Biochemist: The target is the ribonuclease VapC from Verrucomicrobiota.

Target sequence: MRRSTRPSMANEILFDTSGFFALINERDRMHNKAVAWIDAQRRRIRPVSTEWVVGETCTLLVARKRPHLVARFLNYVESSAALLLVNPDDMLLRAAKAMIRQQAEQSYSFVDCISFCLMKERSIRNAFTTDSHYRKAGFSAVLV

Starting minibinder: MPSPDDRRRERALRRLYRALLRRYRRDRREEERRGLADPSMDHLGRLQFFFIANEASSAGRELGLSDDEIDRVIDEAEDEFLAE

Structural biologist: The structures and the effects on binding are all computed, not measured.

Biochemist: The first trial is Q48->A, in the binder's second helix. What happens?

Structural biologist: Predicted affinity stays about the same, so the parent sequence keeps Q48. The glutamine lies against target Y76 and hydrogen-bonds to it, while alanine keeps only the packing. Binder E31 also loses its hydrogen bond to Y76, and binder S57 and E78 lose polar links to target R43. These interactions seem dispensable in this setting.

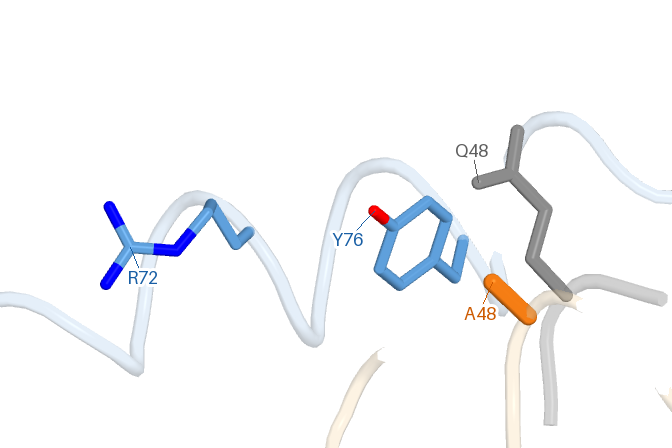
Q48->A near target R72 and Y76, with the old side chain gray, the new one orange and target residues blue. The close-ups each come from a single predicted structure, whose polar contacts are dashed; the discussion ignores those that don't recur across predictions.

Biochemist: What about D71->Q, in the third helix?

Structural biologist: It is expected to be a weaker binder. The aspartate forms salt bridges with R42, R43 and R44, a run of arginines in a target loop. The variant cannot be placed reliably, but glutamine is neutral, so lost charge pairing is a plausible cause.

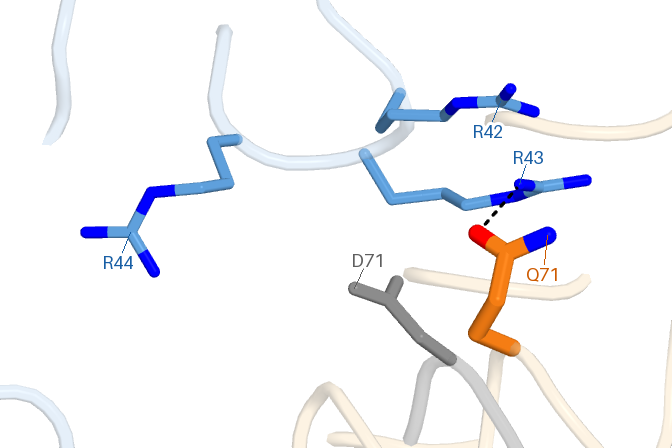
D71->Q with target R42, R43 and R44.

Biochemist: Back in the second helix, how does L47->A fare?

Structural biologist: It ranks lower than the parent sequence. Leucine rests against the target's F20 and F73 rings. The model gives no dependable arrangement for the variant, though alanine's methyl group probably leaves that hydrophobic space underfilled.

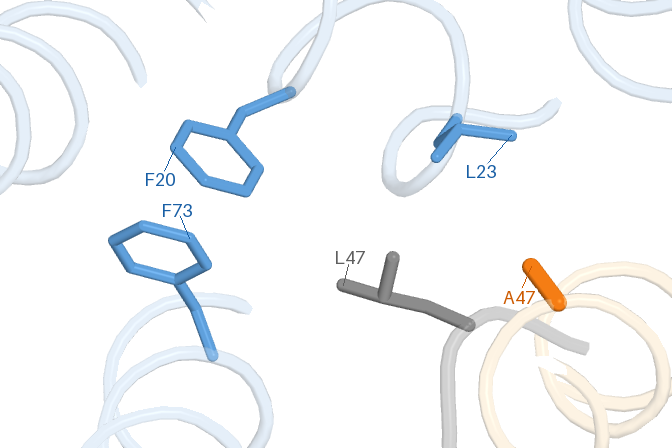
L47->A with target F20, L23 and F73.

Biochemist: And F50->L, a turn further along?

Structural biologist: Predicted affinity falls sharply. Phenylalanine sits among target F15, I38, I45 and P47, and with leucine the binding geometry becomes uncertain. Both side chains are hydrophobic, so I infer that this patch needs the ring's size and flat shape too.

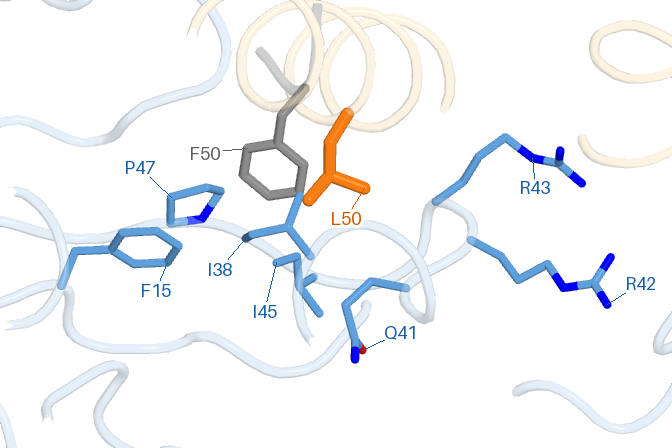
F50->L amid target F15, I38, I45, P47 and neighboring loop residues.

Biochemist: What does L47->I do?

Structural biologist: It is predicted to impair binding. Whether leucine's contacts with target F20 and F73 survive is unclear, because the complex is poorly defined. Isoleucine has the same volume but branches next to the backbone. Together with the alanine result, that suggests both reach and shape matter.

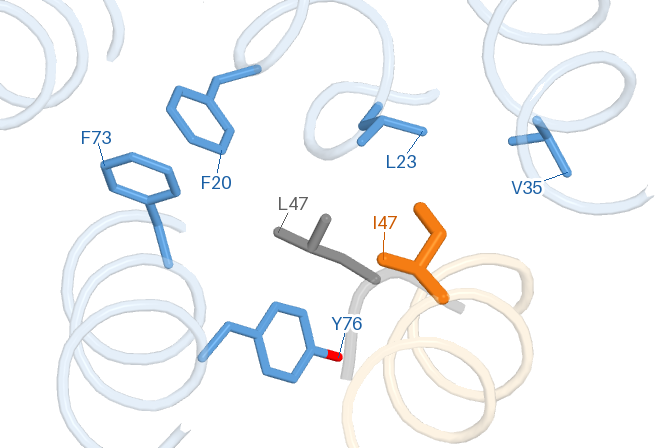
L47->I with target F20, L23, V35, F73 and Y76.

Biochemist: How about A53->Y, in the same helix?

Structural biologist: That variant is far less likely to bind, by the model. The small alanine touches target R43. A tyrosine ring may crowd the arginine loop, although without a trustworthy structure that remains an inference.

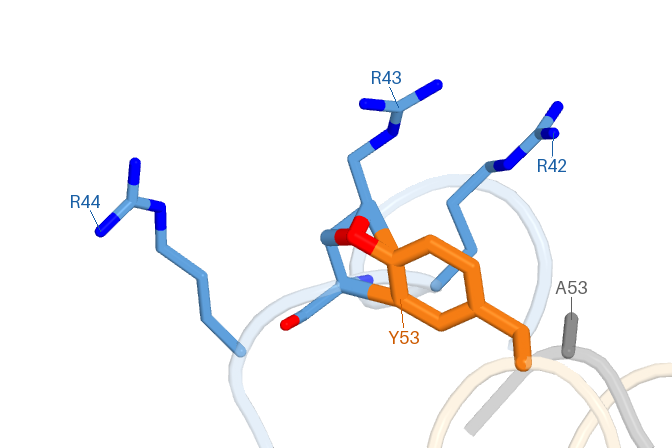
A53->Y beside target R42, R43 and R44.

Biochemist: E55->R reverses a charge on that helix. What follows?

Structural biologist: Predicted affinity falls, so the starting design is still the parent sequence. Glutamate lies against target A81 without forming a salt bridge to the target, and the variant has no reliable placement. The contacts don't explain the loss, though added positive charge may be unwelcome near such an arginine-rich site.

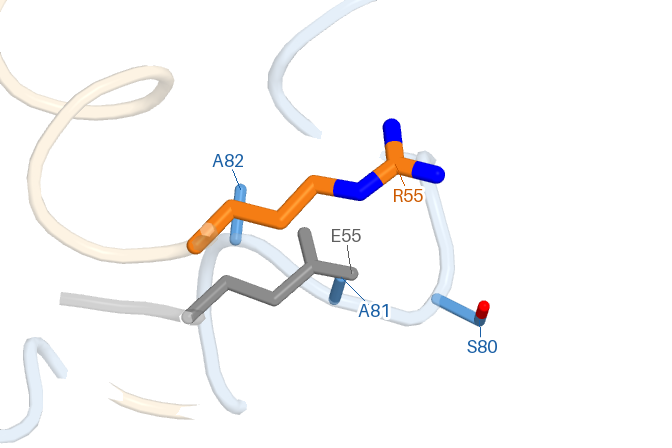
E55->R near target S80, A81 and A82.

Biochemist: What comes of H43->N, early in the second helix?

Structural biologist: Predicted affinity rises, and this becomes the parent sequence. Histidine contacts target I24, E26 and H31, with hydrogen bonds to E26 and H31. Asparagine stays against I24 and H31 but gives up those bonds. Elsewhere, binder P39 meets target E26, and binder R61 hydrogen-bonds to the backbone of target R43. Binder E31 loses its bond to target Y76, and binder A53 leaves target R43. The smaller polar side chain may let the helix settle more favorably.

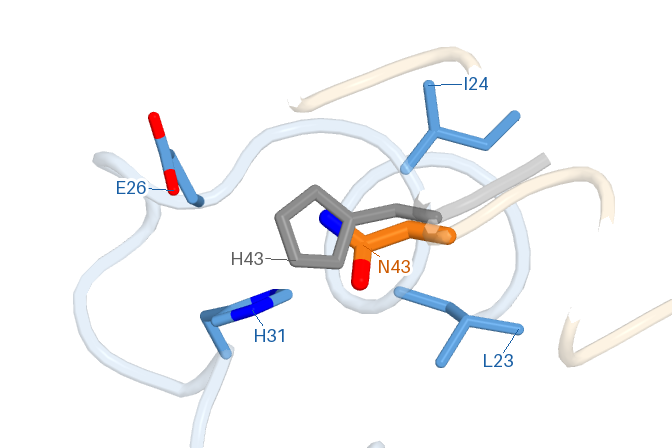
H43->N with target L23, I24, E26 and H31.

Biochemist: With binder N43 in place, what does F50->Y do?

Structural biologist: It ranks far lower. In the parent sequence, the ring nestles among target F15, I38, Q41, I45 and P47. The variant's position is uncertain, but tyrosine adds only a hydroxyl, which may be too bulky or too costly to bury. Like the leucine trial, it points to a close fit around phenylalanine.

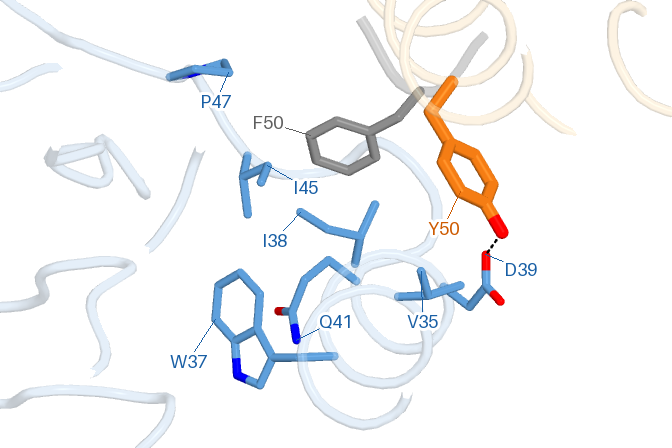
F50->Y with target V35, W37, I38, D39, Q41, I45 and P47.

Biochemist: And the substitution L47->Y?

Structural biologist: This is expected to be a much weaker binder. Leucine now touches target F20 and L23, whereas tyrosine yields no convincing complex. A large ring with a polar tip probably suits this hydrophobic space poorly. Smaller, differently branched and larger replacements have all ranked below leucine.

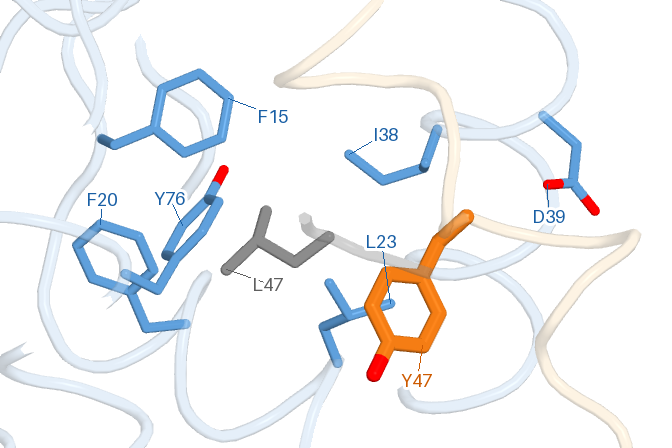
L47->Y, overlaid on the earlier design's pose, with target F15, F20, L23, I38, D39 and Y76.

Biochemist: What happens with R61->E, late in the second helix?

Structural biologist: It is predicted to improve binding and is carried forward with N43. Arginine's hydrogen bond to the backbone of target R43 disappears, and glutamate makes no persistent target contact. Elsewhere, binder D27 gains a salt bridge with target R72, binder E31 regains its bond to target Y76, and binder F49 meets target R42. Swapping a positive charge for a negative one near the arginine loop plausibly helps even without direct pairing.

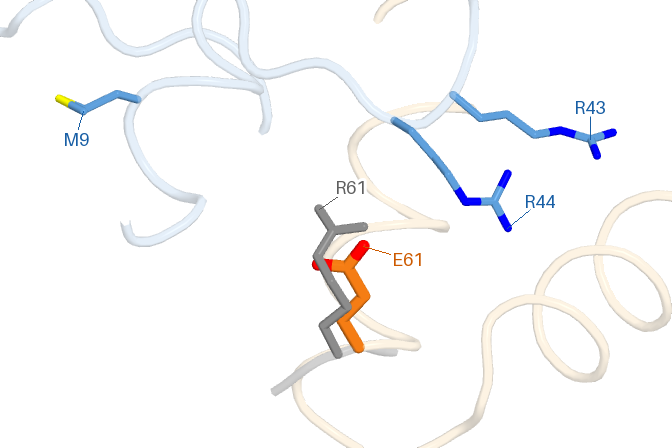
R61->E with target M9, R43 and R44.

Biochemist: How does L36->W fare, in the loop between the first two helices?

Structural biologist: Predicted affinity falls steeply. Leucine has no lasting contact with the target, while tryptophan reaches target A71 and R72. Binder A53 returns to target R43, and binder R34 is no longer near the like charge of target R72. However, binder D27 loses its salt bridge to R72, and binder P39 leaves target E26. The bulky ring may disturb its surroundings, though these mixed changes hardly explain so large a drop.

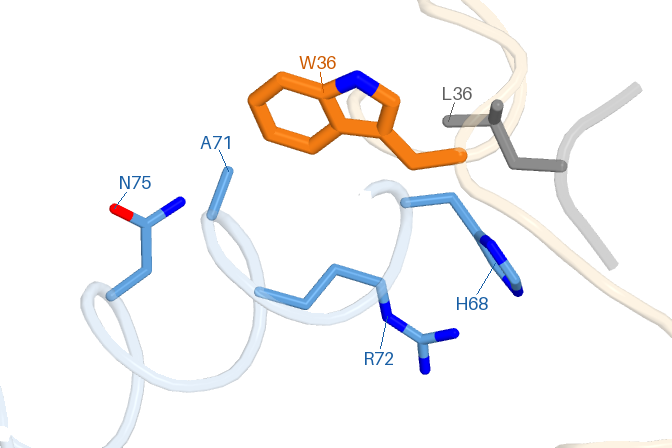
L36->W beside target H68, A71, R72 and N75.

Biochemist: What about F51->L, midway along the second helix?

Structural biologist: It is expected to be a stronger binder, and L51 joins N43 and E61 in the parent sequence. Phenylalanine contacts target P47, Y76, V77, S80 and L83. Leucine keeps Y76, S80 and L83, while the neighboring binder F50 picks up target P47. My reading is that a smaller residue here lets F50 seat better.

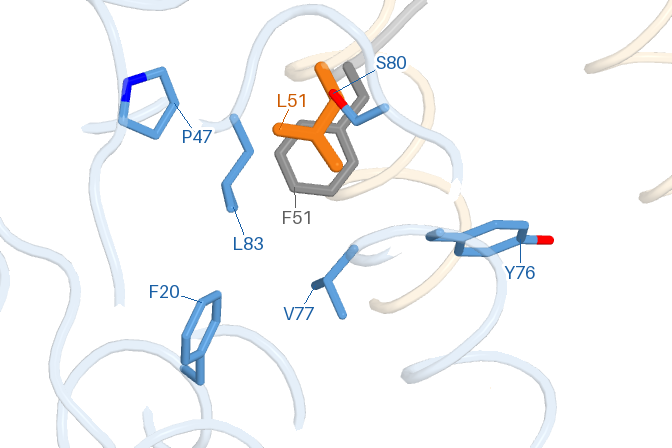
F51->L among target F20, P47, Y76, V77, S80 and L83.

Biochemist: And L36->W on this new parent sequence?

Structural biologist: It ranks lower, so leucine stays. Where leucine has no regular partner, tryptophan again lies against target A71 and R72, now with a backbone hydrogen bond to R72. The binder shifts: its E31 leans on target Y76, and its D38 touches target H68 and forms a salt bridge with target R66. Meanwhile, binder P39 and S40 lose target E26, and S40 also leaves target L69. Both tryptophan trials separate P39 from E26, hinting that the new contacts come at the expense of the fit where the second helix begins.

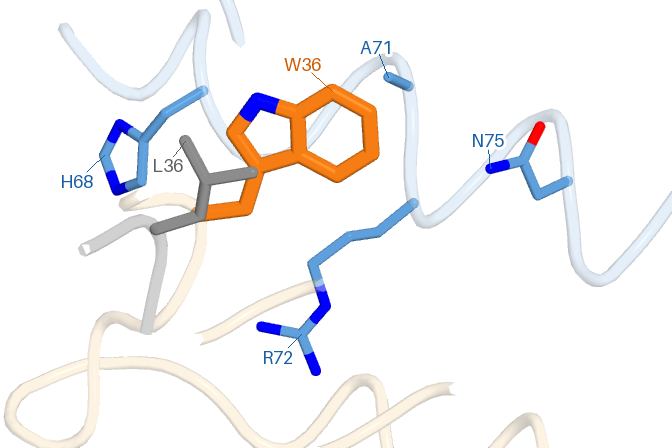
L36->W, with the old binder overlaid on the new pose, near target H68, A71, R72 and N75.

Biochemist: What is the result of L44->I, in the second helix?

Structural biologist: By the model, it is much less likely to bind. Isoleucine retains leucine's contacts with target I24, L69, R72 and F73, and adds Y76. Binder M41 gains target R27, and binder D42 gains target L69 and a salt bridge with R66. But hydrogen bonds from binder R28 to target Y76 and from binder D38 to target H68 vanish, and binder P39 again leaves target E26. Branching near the backbone may alter how the helix sits, a cost that the residue's own contacts don't reveal.

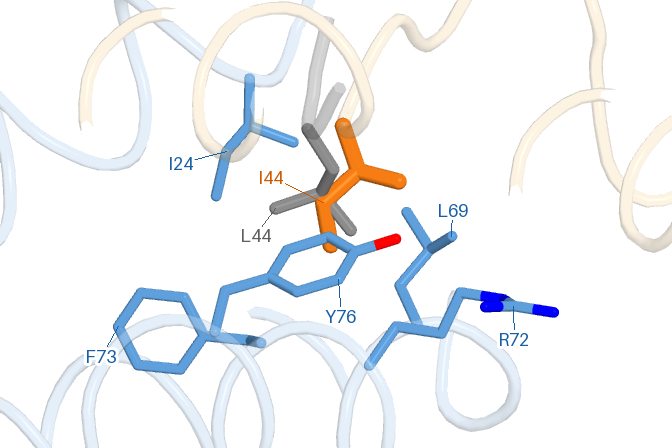
L44->I with target I24, L69, R72, F73 and Y76.

Biochemist: And S58->A, further along that helix?

Structural biologist: The ranking is essentially unchanged, and the parent sequence keeps serine. Neither side chain consistently touches the target, which fits that result. Binder L51 loses contact with target Y76 at no evident cost.

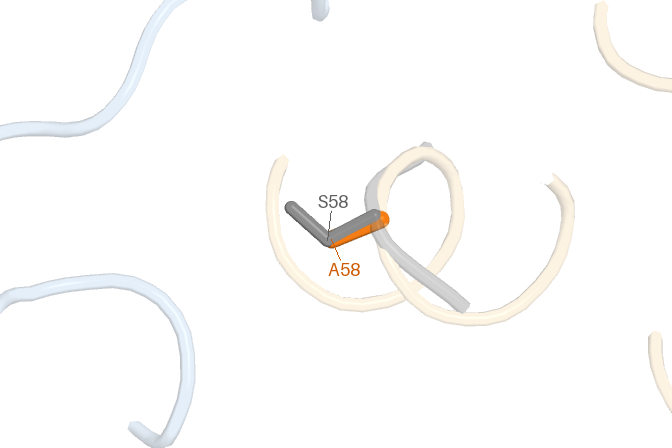
S58->A, with no target residue close enough to be drawn.

Biochemist: Which design is best overall?

Structural biologist: The one carrying H43->N/F51->L/R61->E. It ranks far higher than the start, and its interface is predicted with confidence.

Final sequence: MPSPDDRRRERALRRLYRALLRRYRRDRREEERRGLADPSMDNLGRLQFFLIANEASSAGEELGLSDDEIDRVIDEAEDEFLAE

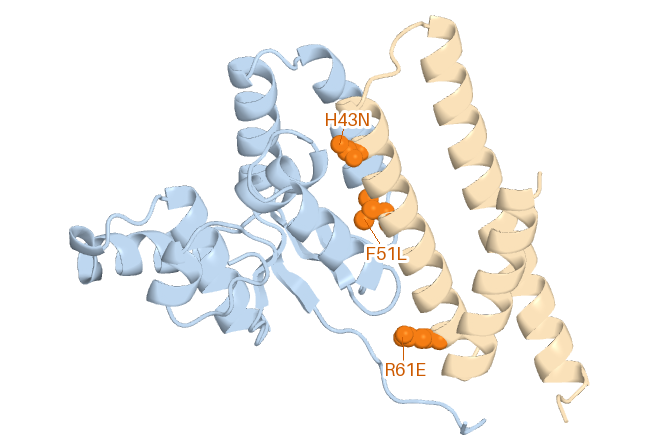
The whole final complex, with the target pale blue, the binder pale orange and the side chains of H43->N/F51->L/R61->E as orange spheres.

Biochemist: So what does this target want from a binder?

Structural biologist: The predictions favor a closely fitted hydrophobic face on the binder's second helix. That means leucine at 44 against target I24, L69, R72 and F73, leucine at 47 against target F20, L23 and F73, and phenylalanine at 50 against target F15, I38, I45 and P47. Beside this core, they prefer leucine to phenylalanine at 51 and asparagine to histidine at 43. In the final design, that asparagine hydrogen-bonds to the backbone of target I24.

They also favor acidic partners for the target's arginines. Binder D71, D75 and E78 pair with the target's R42 to R44 loop, binder E31 pairs with target R72, and glutamate outranks arginine at binder position 61. Binder N54 and S57 hydrogen-bond to that loop's backbone, though no trial tests them. Binder positions 48 and 58 tolerate alanine.

In the binder, the predictions argue against isoleucine at 44 or 47, alanine or tyrosine at 47, leucine or tyrosine at 50, bulky rings at 36 or 53, arginine at 55, and neutral glutamine in place of D71. On this surface they favor matching shape and charge over simply adding contacts.